Engineer: The target is bacterial ribosome hibernation promoting factor: MSEIKVTVTFRHTQPTEALKRYAEQKIHRVGKYFSRPLDAHVILAVDAKERQVAEVELHAHGGMILGKEQHQDLYAAIDLAIDKIERQIKKQKEKAKLKRRRSNA

The starting minibinder is: MSIKELFRELRRLLREAAKEAGYENFDFEIRPYNEDEDEEEYSEEEAEAADALTALMVEILRENPELEDLKEYLSEKGGVMMAVRKLQ

Here is the predicted structure of the unmutated complex.
């Protein structure tokens, strides 16, 4: 299982260990898609309209995968952002797999 | 600045950083996330360069406020992809 080194940053909102641990636990599930260690940066914020914003940056080979979601609840924003990233990873891996089958690789 | 101009600025800054870090013998392309693109097959040398150049790009995006609109755009697209190749 690949290790993910997670950094959590809070902006315009009070840091809590509960939110930090929640973000760390949720992001680790995407490690199963990668064979090498990854870095992730989670930014947790409140905007001017009191919307809770979670932005996840996953630093992968040859790129950066980004998911940004907002919600009334920061835990839900984290869930949505990480779900978005996982869907993008799955789509890219599924397309590469289908192409290799069709083209003999 | 337009998104096109912001991409040009990011590429310029990354090319300068790559030269300084000793990666000037690699070329790269930066594009918004595109689900239709295949995974790149890299040599060990190209894979190392891709990791290093990605890390430099992340720092540039983090440290340059004038690129904030580009970072927001890339978030809406789902990320950024980089293709790396060693020059002859």
């Amino acid at each position: 299982m690949s290790e993910i080194k997670v950094t959590v940053t809070f902006r315009h909102t009070q840091p809590t260990e509960a939110l930090k641990r929640y973000a760390e636990q949720k992001i680790h599930r995407v490690g199963k898609y990668f064979s090498r260690p990854l870095d992730a940066h989670v930014i947790l914020a409140v905007d001017a309209k009191e919307r809770q914003v979670a932005e996840v940056e996953l630093h992968a080979h040859g790129g950066m995968i980004l998911g940004k979601e907002q919600h009334q609840d920061l835990y839900a924003a984290i869930d949505l952002a990480i779900d978005k990233i996982e869907r993008q990873i799955k789509k890219q891996k599924e397309k590469a797999k289908l192409k290799r089958r069709r083209s003999n690789a | 600045m337009s998104i096109k101009e912001l991409f040009r600025e990011l590429r310029r800054l990354l090319r300068e950083a790559a030269k300084e870090a000793g990666y000037e013998n690699f070329d790269f392309e930066i594009r918004p996330y595109n689900e239709d693109e295949d995974e790149e097959e890299y040599s060990e040398e190209e894979a190392e360069a891709a990791d290093a150049l990605t890390a430099l790009m992340v720092e540039i995006l983090r440290e340059n406020p004038e690129l904030e609109d580009l970072k927001e755009y890339l978030s809406e697209k789902g990320g950024v992809m980089m293709a790396v190749r060693k020059l002859q």

All structures and binding outcomes here are computed, not measured.

How does S75M/M82F compare with the starting design, our reference?

Analyst: It ranks about the same, so the reference stays. In helix 3, binder S75 only grazes target E55, L66 and K68, while methionine packs against them. In strand 2, F82 keeps the backbone hydrogen bond to target G62. The added packing brings no predicted gain.

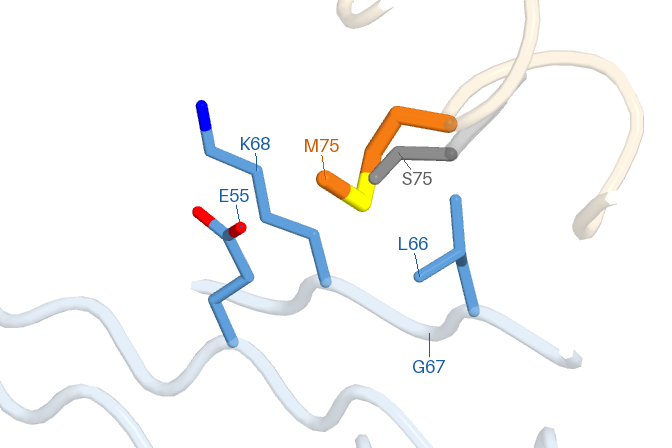
S75M, with the old side chain gray, the new one orange, and target E55, L66, G67 and K68 blue. The close-ups each come from a single predicted structure, whose polar contacts are dashed; the text goes by what most predictions agree on, which may be fewer bonds.

Engineer: What about E35D/S75M?

Analyst: The prediction is essentially unchanged. Aspartate shortens a binder loop residue that forms a salt bridge with target K91. This mutant cannot be placed reliably, so whether the bridge survives is unknown.

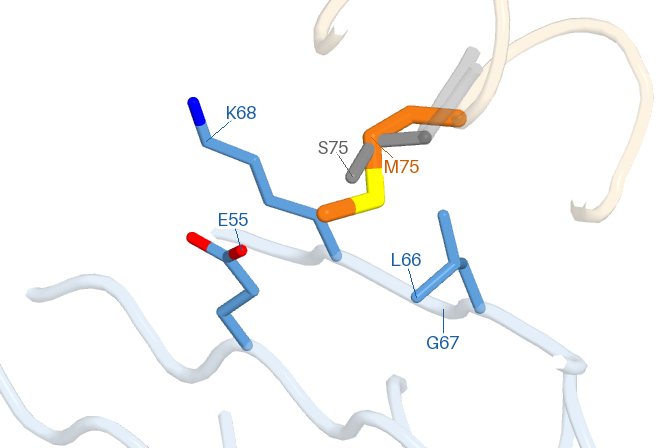
S75M beside target E55, L66, G67 and K68.

Engineer: And T54L/L74M?

Analyst: It comes out level with the reference. Binder T54, in helix 2, hydrogen-bonds to the backbone of target G63, and L74, in helix 3, brushes target L66. Leucine at 54 gives up the hydroxyl, but the modelled complex is too uncertain to show any replacement contact.

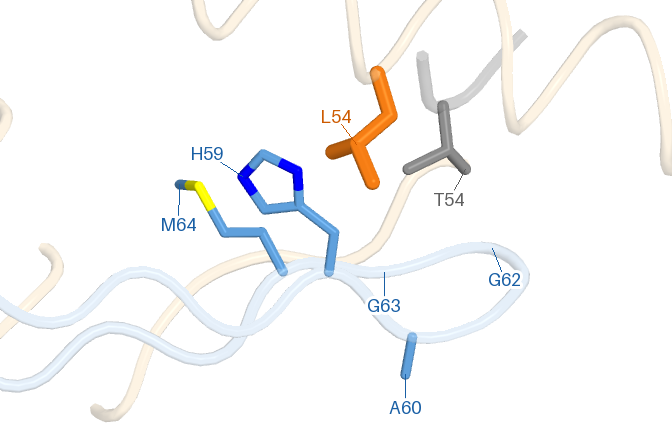
T54L with target H59, G62, G63 and M64.

Engineer: How does K71Y/V80A fare?

Analyst: Neither ahead nor behind. In helix 3, binder K71 has a salt bridge to target E57; tyrosine instead hydrogen-bonds to target E55 and E57 and rests against L66. In strand 2, A80 retains valine's packing and backbone hydrogen bond with target M64, so a small side chain appears sufficient there.

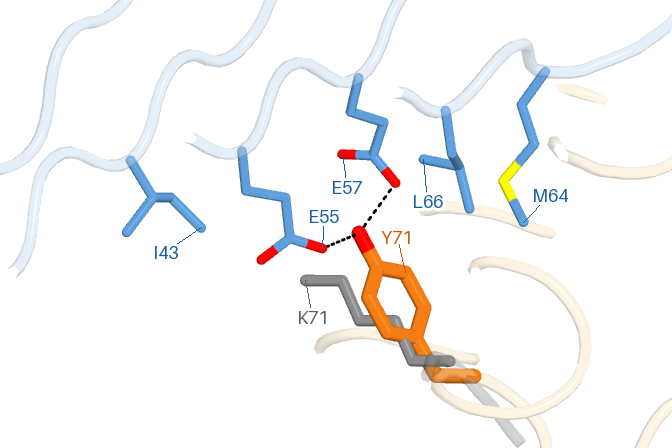
K71Y among target I43, E55, E57, M64 and L66.

Engineer: What happens with V58E/V80Y?

Analyst: It ranks worse, with no dependable pose. Binder V58, in helix 2, lies against target H59. Glutamate there might be repelled by nearby target E57, or tyrosine at 80 might crowd the strand pairing with target M64.

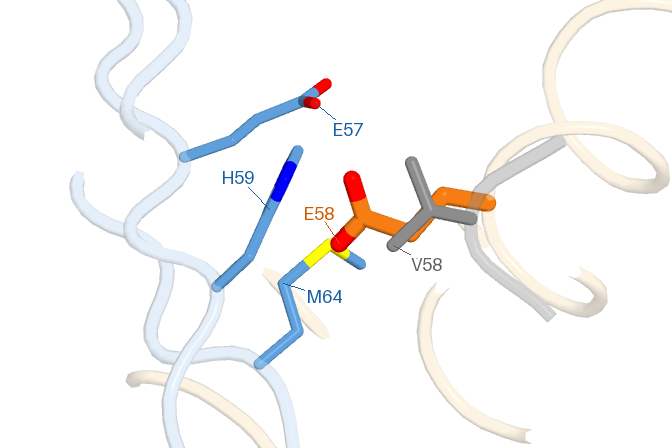
V58E laid onto the reference pose, near target E57, H59 and M64.

Engineer: And E39D/E72K?

Analyst: That is a predicted loss. Binder loop residue E39 pairs with target K93, and E72, in helix 3, with target K68. The mutant's placement is unclear, but a lysine facing a lysine could be repulsive, and the shorter D39 may reach its partner less well.

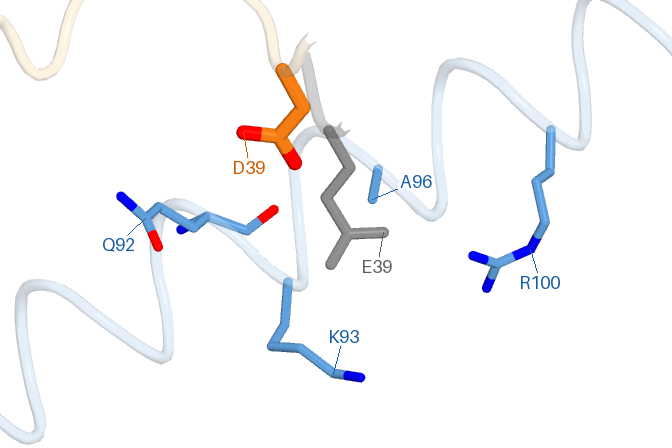
E39D near target Q92, K93, A96 and R100.

Engineer: What does R62H/V80H do?

Analyst: The calculation disfavors it. Binder R62, in helix 2, hydrogen-bonds to target H41 and forms a salt bridge with E57. Histidine is shorter and mostly neutral, and at 80 it brings a polar ring toward target M64. Without a trustworthy pose, either mutation could be responsible.

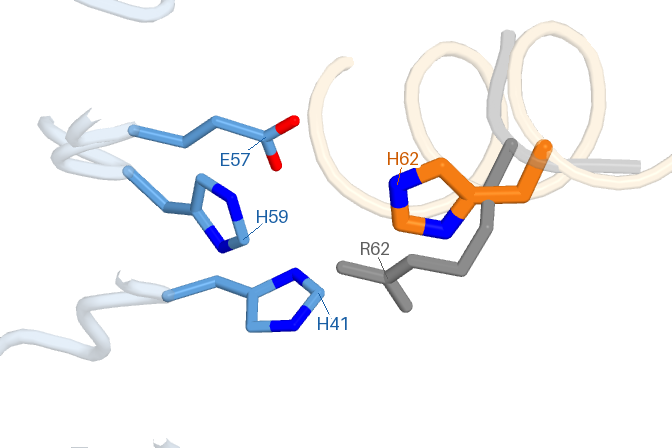
R62H laid onto the reference pose, with target H41, E57 and H59.

Engineer: How about E72K/M82F?

Analyst: It comes out behind, and its geometry is uncertain. M82F was tolerated alongside S75M, whereas both mutants carrying E72K rank worse. That points toward the charge reversal opposite target K68, though it never appears alone.

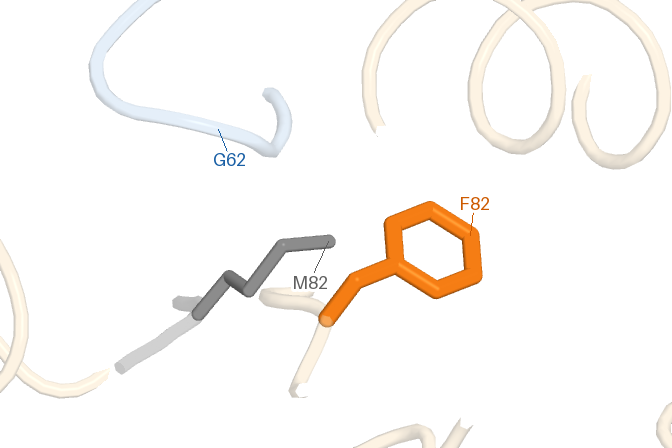
M82F beside target G62.

Engineer: And G78E/V80Y?

Analyst: Predicted affinity is lower. Binder loop residue G78 and strand residue V80 make backbone hydrogen bonds with target L66 and M64, respectively. No reliable structure emerges, but larger side chains could obstruct this close approach of the two backbones.

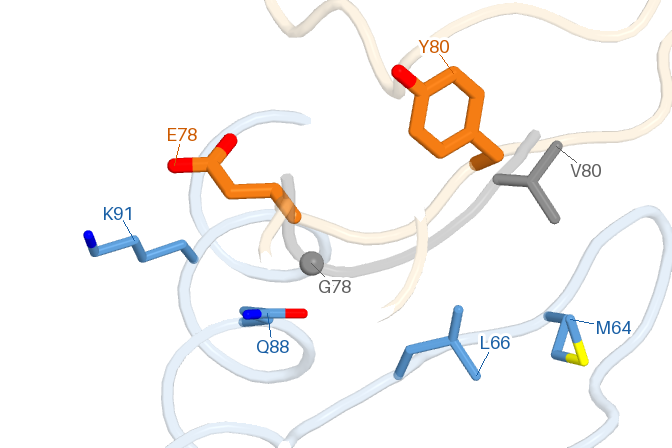
G78E/V80Y laid onto the reference pose, with target M64, L66, Q88 and K91.

Engineer: Where does S75L/G79N land?

Analyst: Behind the reference in the prediction. Binder S75 and loop residue G79 only skim the target around L66, and the new contacts are unresolved. Since methionine was tolerated at 75, the cost may lie in leucine's branching or in losing glycine's flexibility.

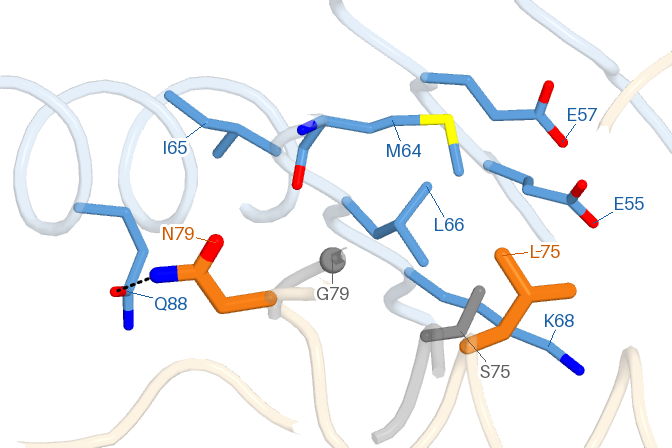
S75L/G79N near target E55, M64, I65, L66 and K68.

Engineer: What about E35Y/T54V?

Analyst: It ranks better and becomes the reference. Binder Y35 trades the salt bridge with target K91 for packing against F34, Q92 and K93. Binder V54 loses threonine's hydrogen bond but sits on target G62 and G63, where the absence of side chains may suit a compact nonpolar group.

The pose also shifts. Binder Y33 moves from target Q88 onto G63 and I65, binder D36 gains a salt bridge with target K99, and binder V80 stops packing against target M64. Neither mutation can take sole credit.

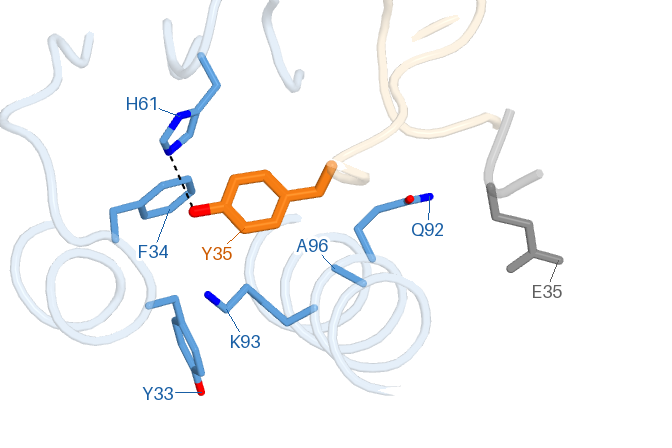
E35Y, with the old binder laid onto the new pose, near target Y33, F34, H61, Q92 and K93.

Engineer: From that reference, what does V54Q/E68Q give?

Analyst: A predicted loss, without a settled pose. Glutamine at 54 puts a longer, polar side chain against target G62 and G63. In helix 3, neutralizing binder E68 removes a salt bridge to target K68, though also a like-charge approach to target E55. The effects cannot be separated.

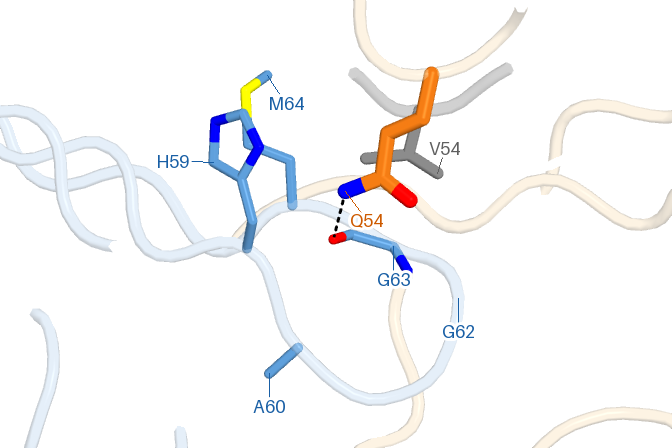
V54Q with target H59, G62, G63 and M64.

Engineer: And R62H/E72S?

Analyst: The ranking hardly moves. Binder H62 packs against target H41 and I43 but loses the salt bridge to E57, and binder S72 scarcely reaches target K68. Both bridges seem dispensable here, suggesting that the earlier losses owed more to V80H and to repulsion from E72K.

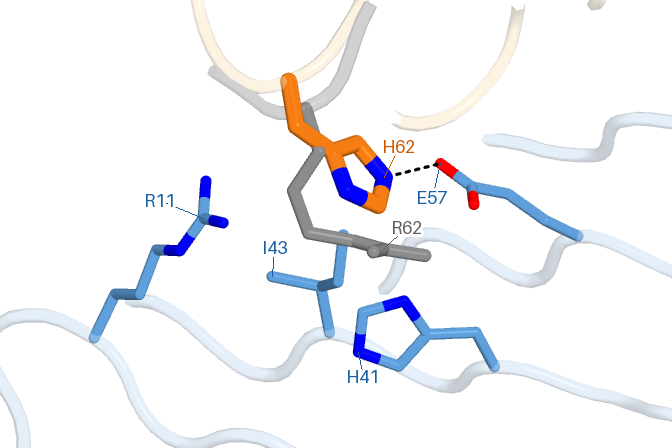
R62H among target R11, H41, I43 and E57.

Engineer: How does I30L/V58G do?

Analyst: It is a large predicted gain, and both mutations join the reference. Binder position 30, in strand 1, has no persistent target contact before or after. Position 58 touches the target only lightly as either valine or glycine. Nearby, binder V54 gains packing against target M64, while binder R62 gains a hydrogen bond involving backbone with target R11 and packing against I43, losing its hydrogen bond to H41.

Removing the valine side chain may let helix 2 settle against the target's sheet. The contacts do not fully explain so large a change, however, and L30 could contribute through the binder's fold.

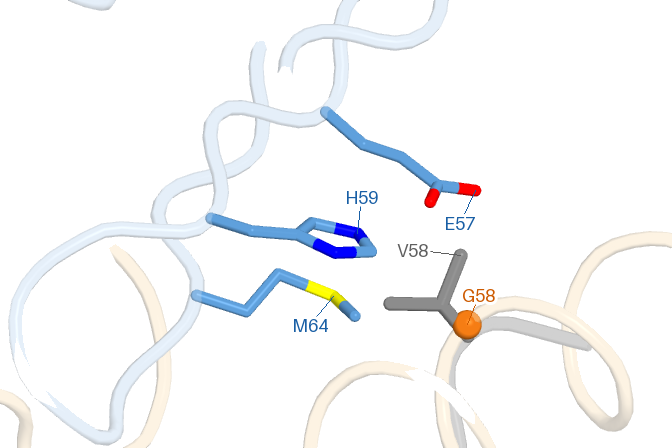
V58G opposite target E57, H59 and M64.

Engineer: What happens with Y33N/G78E?

Analyst: It ranks worse than the new reference. Binder loop residue Y33 covers target G63, I65 and Q92, which asparagine hardly reaches. Binder E78 gains a salt bridge to target K95, and binder S75 a hydrogen bond to target Q88, but these apparently fail to offset losing the ring, the flexible glycine, or both.

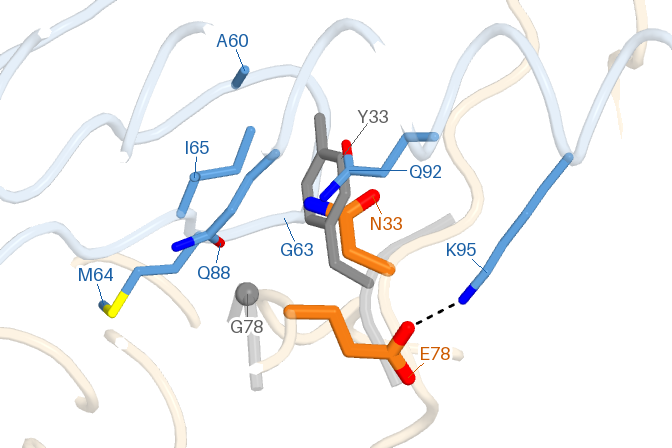
Y33N/G78E with target G63, I65, Q88, Q92 and K95.

Engineer: And D38Q/M57K?

Analyst: Predicted affinity is far lower. Binder loop residue D38 has no lasting target contact, whereas M57, in helix 2, lies against target M64. Putting a charge into that nonpolar contact is the likelier cause, although there is no credible pose to confirm it.

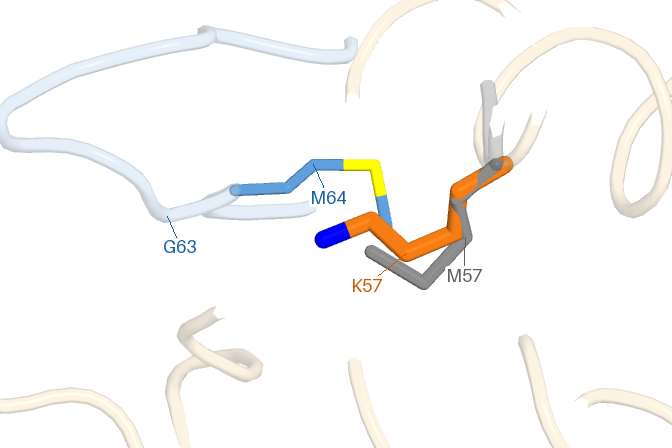
M57K beside target G63 and M64.

Engineer: What about Y35E/V54T, restoring the starting residues there?

Analyst: It is disfavored by the calculation. Binder Y35 now only grazes target Q92 and K93, and glutamate recovers the bridge to K91. Binder T54 keeps most of valine's packing but not that with target G62. Some starting contacts return, while binder Y33 leaves target G63 and I65 and binder D51 loses its hydrogen bond to target G62. The fit around those glycines seems to matter more than the recovered bridge.

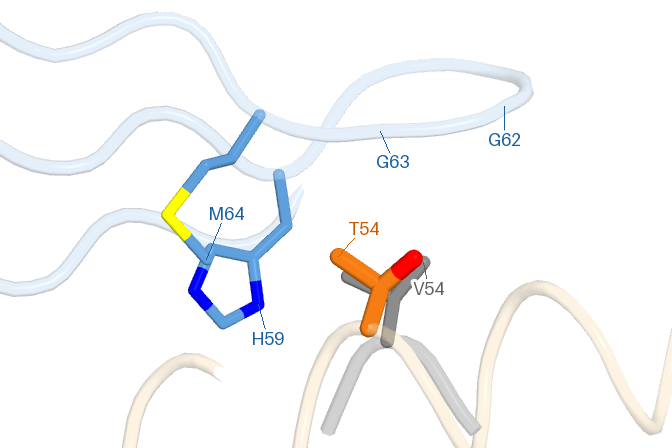
V54T against target H59, G62, G63 and M64.

Engineer: And Y35E/E72D?

Analyst: It roughly ties, so the reference stays. Binder E35 makes a backbone hydrogen bond with target K95, and binder D72 preserves the salt bridge to target K68. Because Y35E is tolerated here with V54 retained, valine looks like the more important member of that pair, assuming E72D is not compensating.

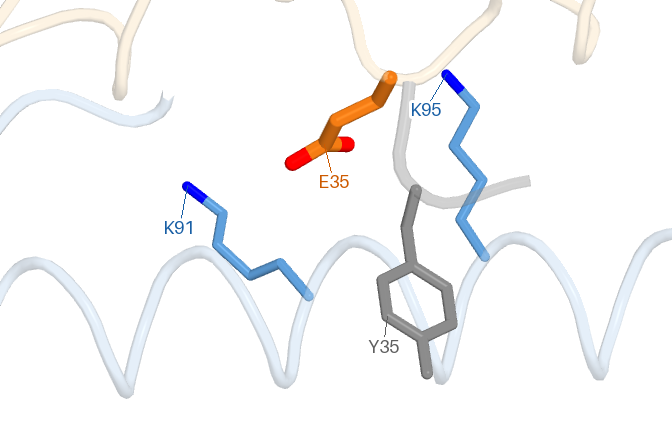
Y35E, with the old binder laid onto the new pose, near target K91 and K95.

Engineer: How does A55G/M82I compare?

Analyst: There is no appreciable predicted change, and neither mutation is kept. Binder position 55, in helix 2, just brushes target H59 either way. Binder I82 maintains the backbone hydrogen bond to target G62, which needs no particular side chain. Packing of binder K71 against target L66 and binder M81 against target G62 disappears without evident cost.

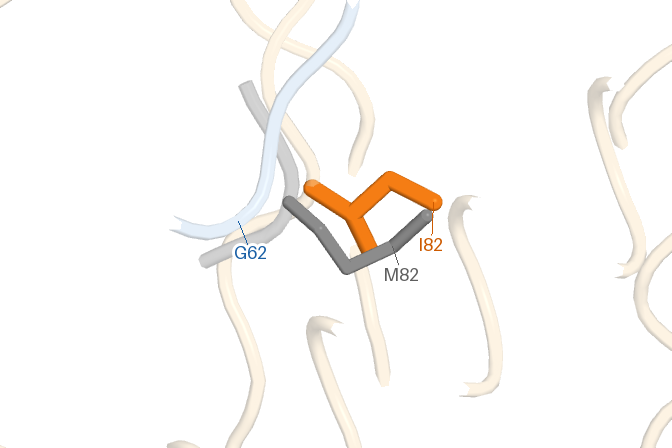
M82I next to target G62.

Engineer: Which design ranks best overall?

Analyst: The one carrying I30L/E35Y/T54V/V58G, which ranks far better than the start and has a confidently predicted interface: MSIKELFRELRRLLREAAKEAGYENFDFELRPYNYDEDEEEYSEEEAEAADALVALMGEILRENPELEDLKEYLSEKGGVMMAVRKLQ

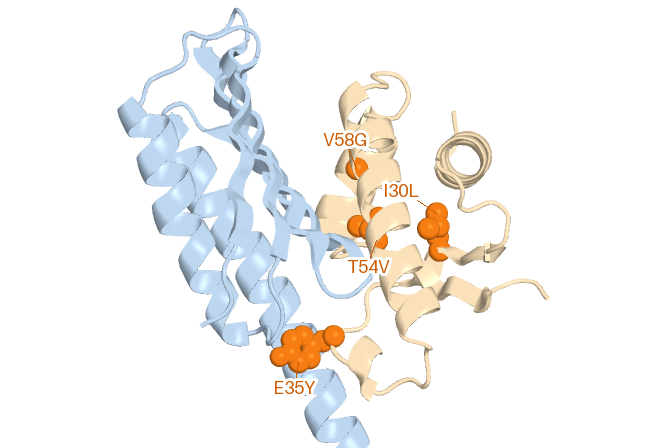
The final complex, with the target pale blue, the binder pale orange and side chains that differ from the start as orange spheres.

Engineer: What does this target want from a binder?

Analyst: The predictions favor close, largely nonpolar packing around target G62, G63, M64 and I65. Since mutations came in pairs, individual preferences are inferences. On the binder, they point to an aromatic ring at 33, a compact valine at 54, nonpolar M57 and L61 against target M64, and glycine at 58, accompanied by L30. Strand 2 adds backbone hydrogen bonds from 80 and 82 to target M64 and G62. Small side chains suit 80, while 82 accepts several hydrophobic ones.

Around this patch, binder R62 and K71 pair with target E57 and E55, and the acidic residues of helix 3 face target K68 and K84, though the bridges from 62, 71 and 72 appear replaceable. The calculation disfavors mutants with lysine at binder 57 or 72, bulky rings at 80 or glutamine at 54, and those that give up Y33 or the glycines at 78 and 79.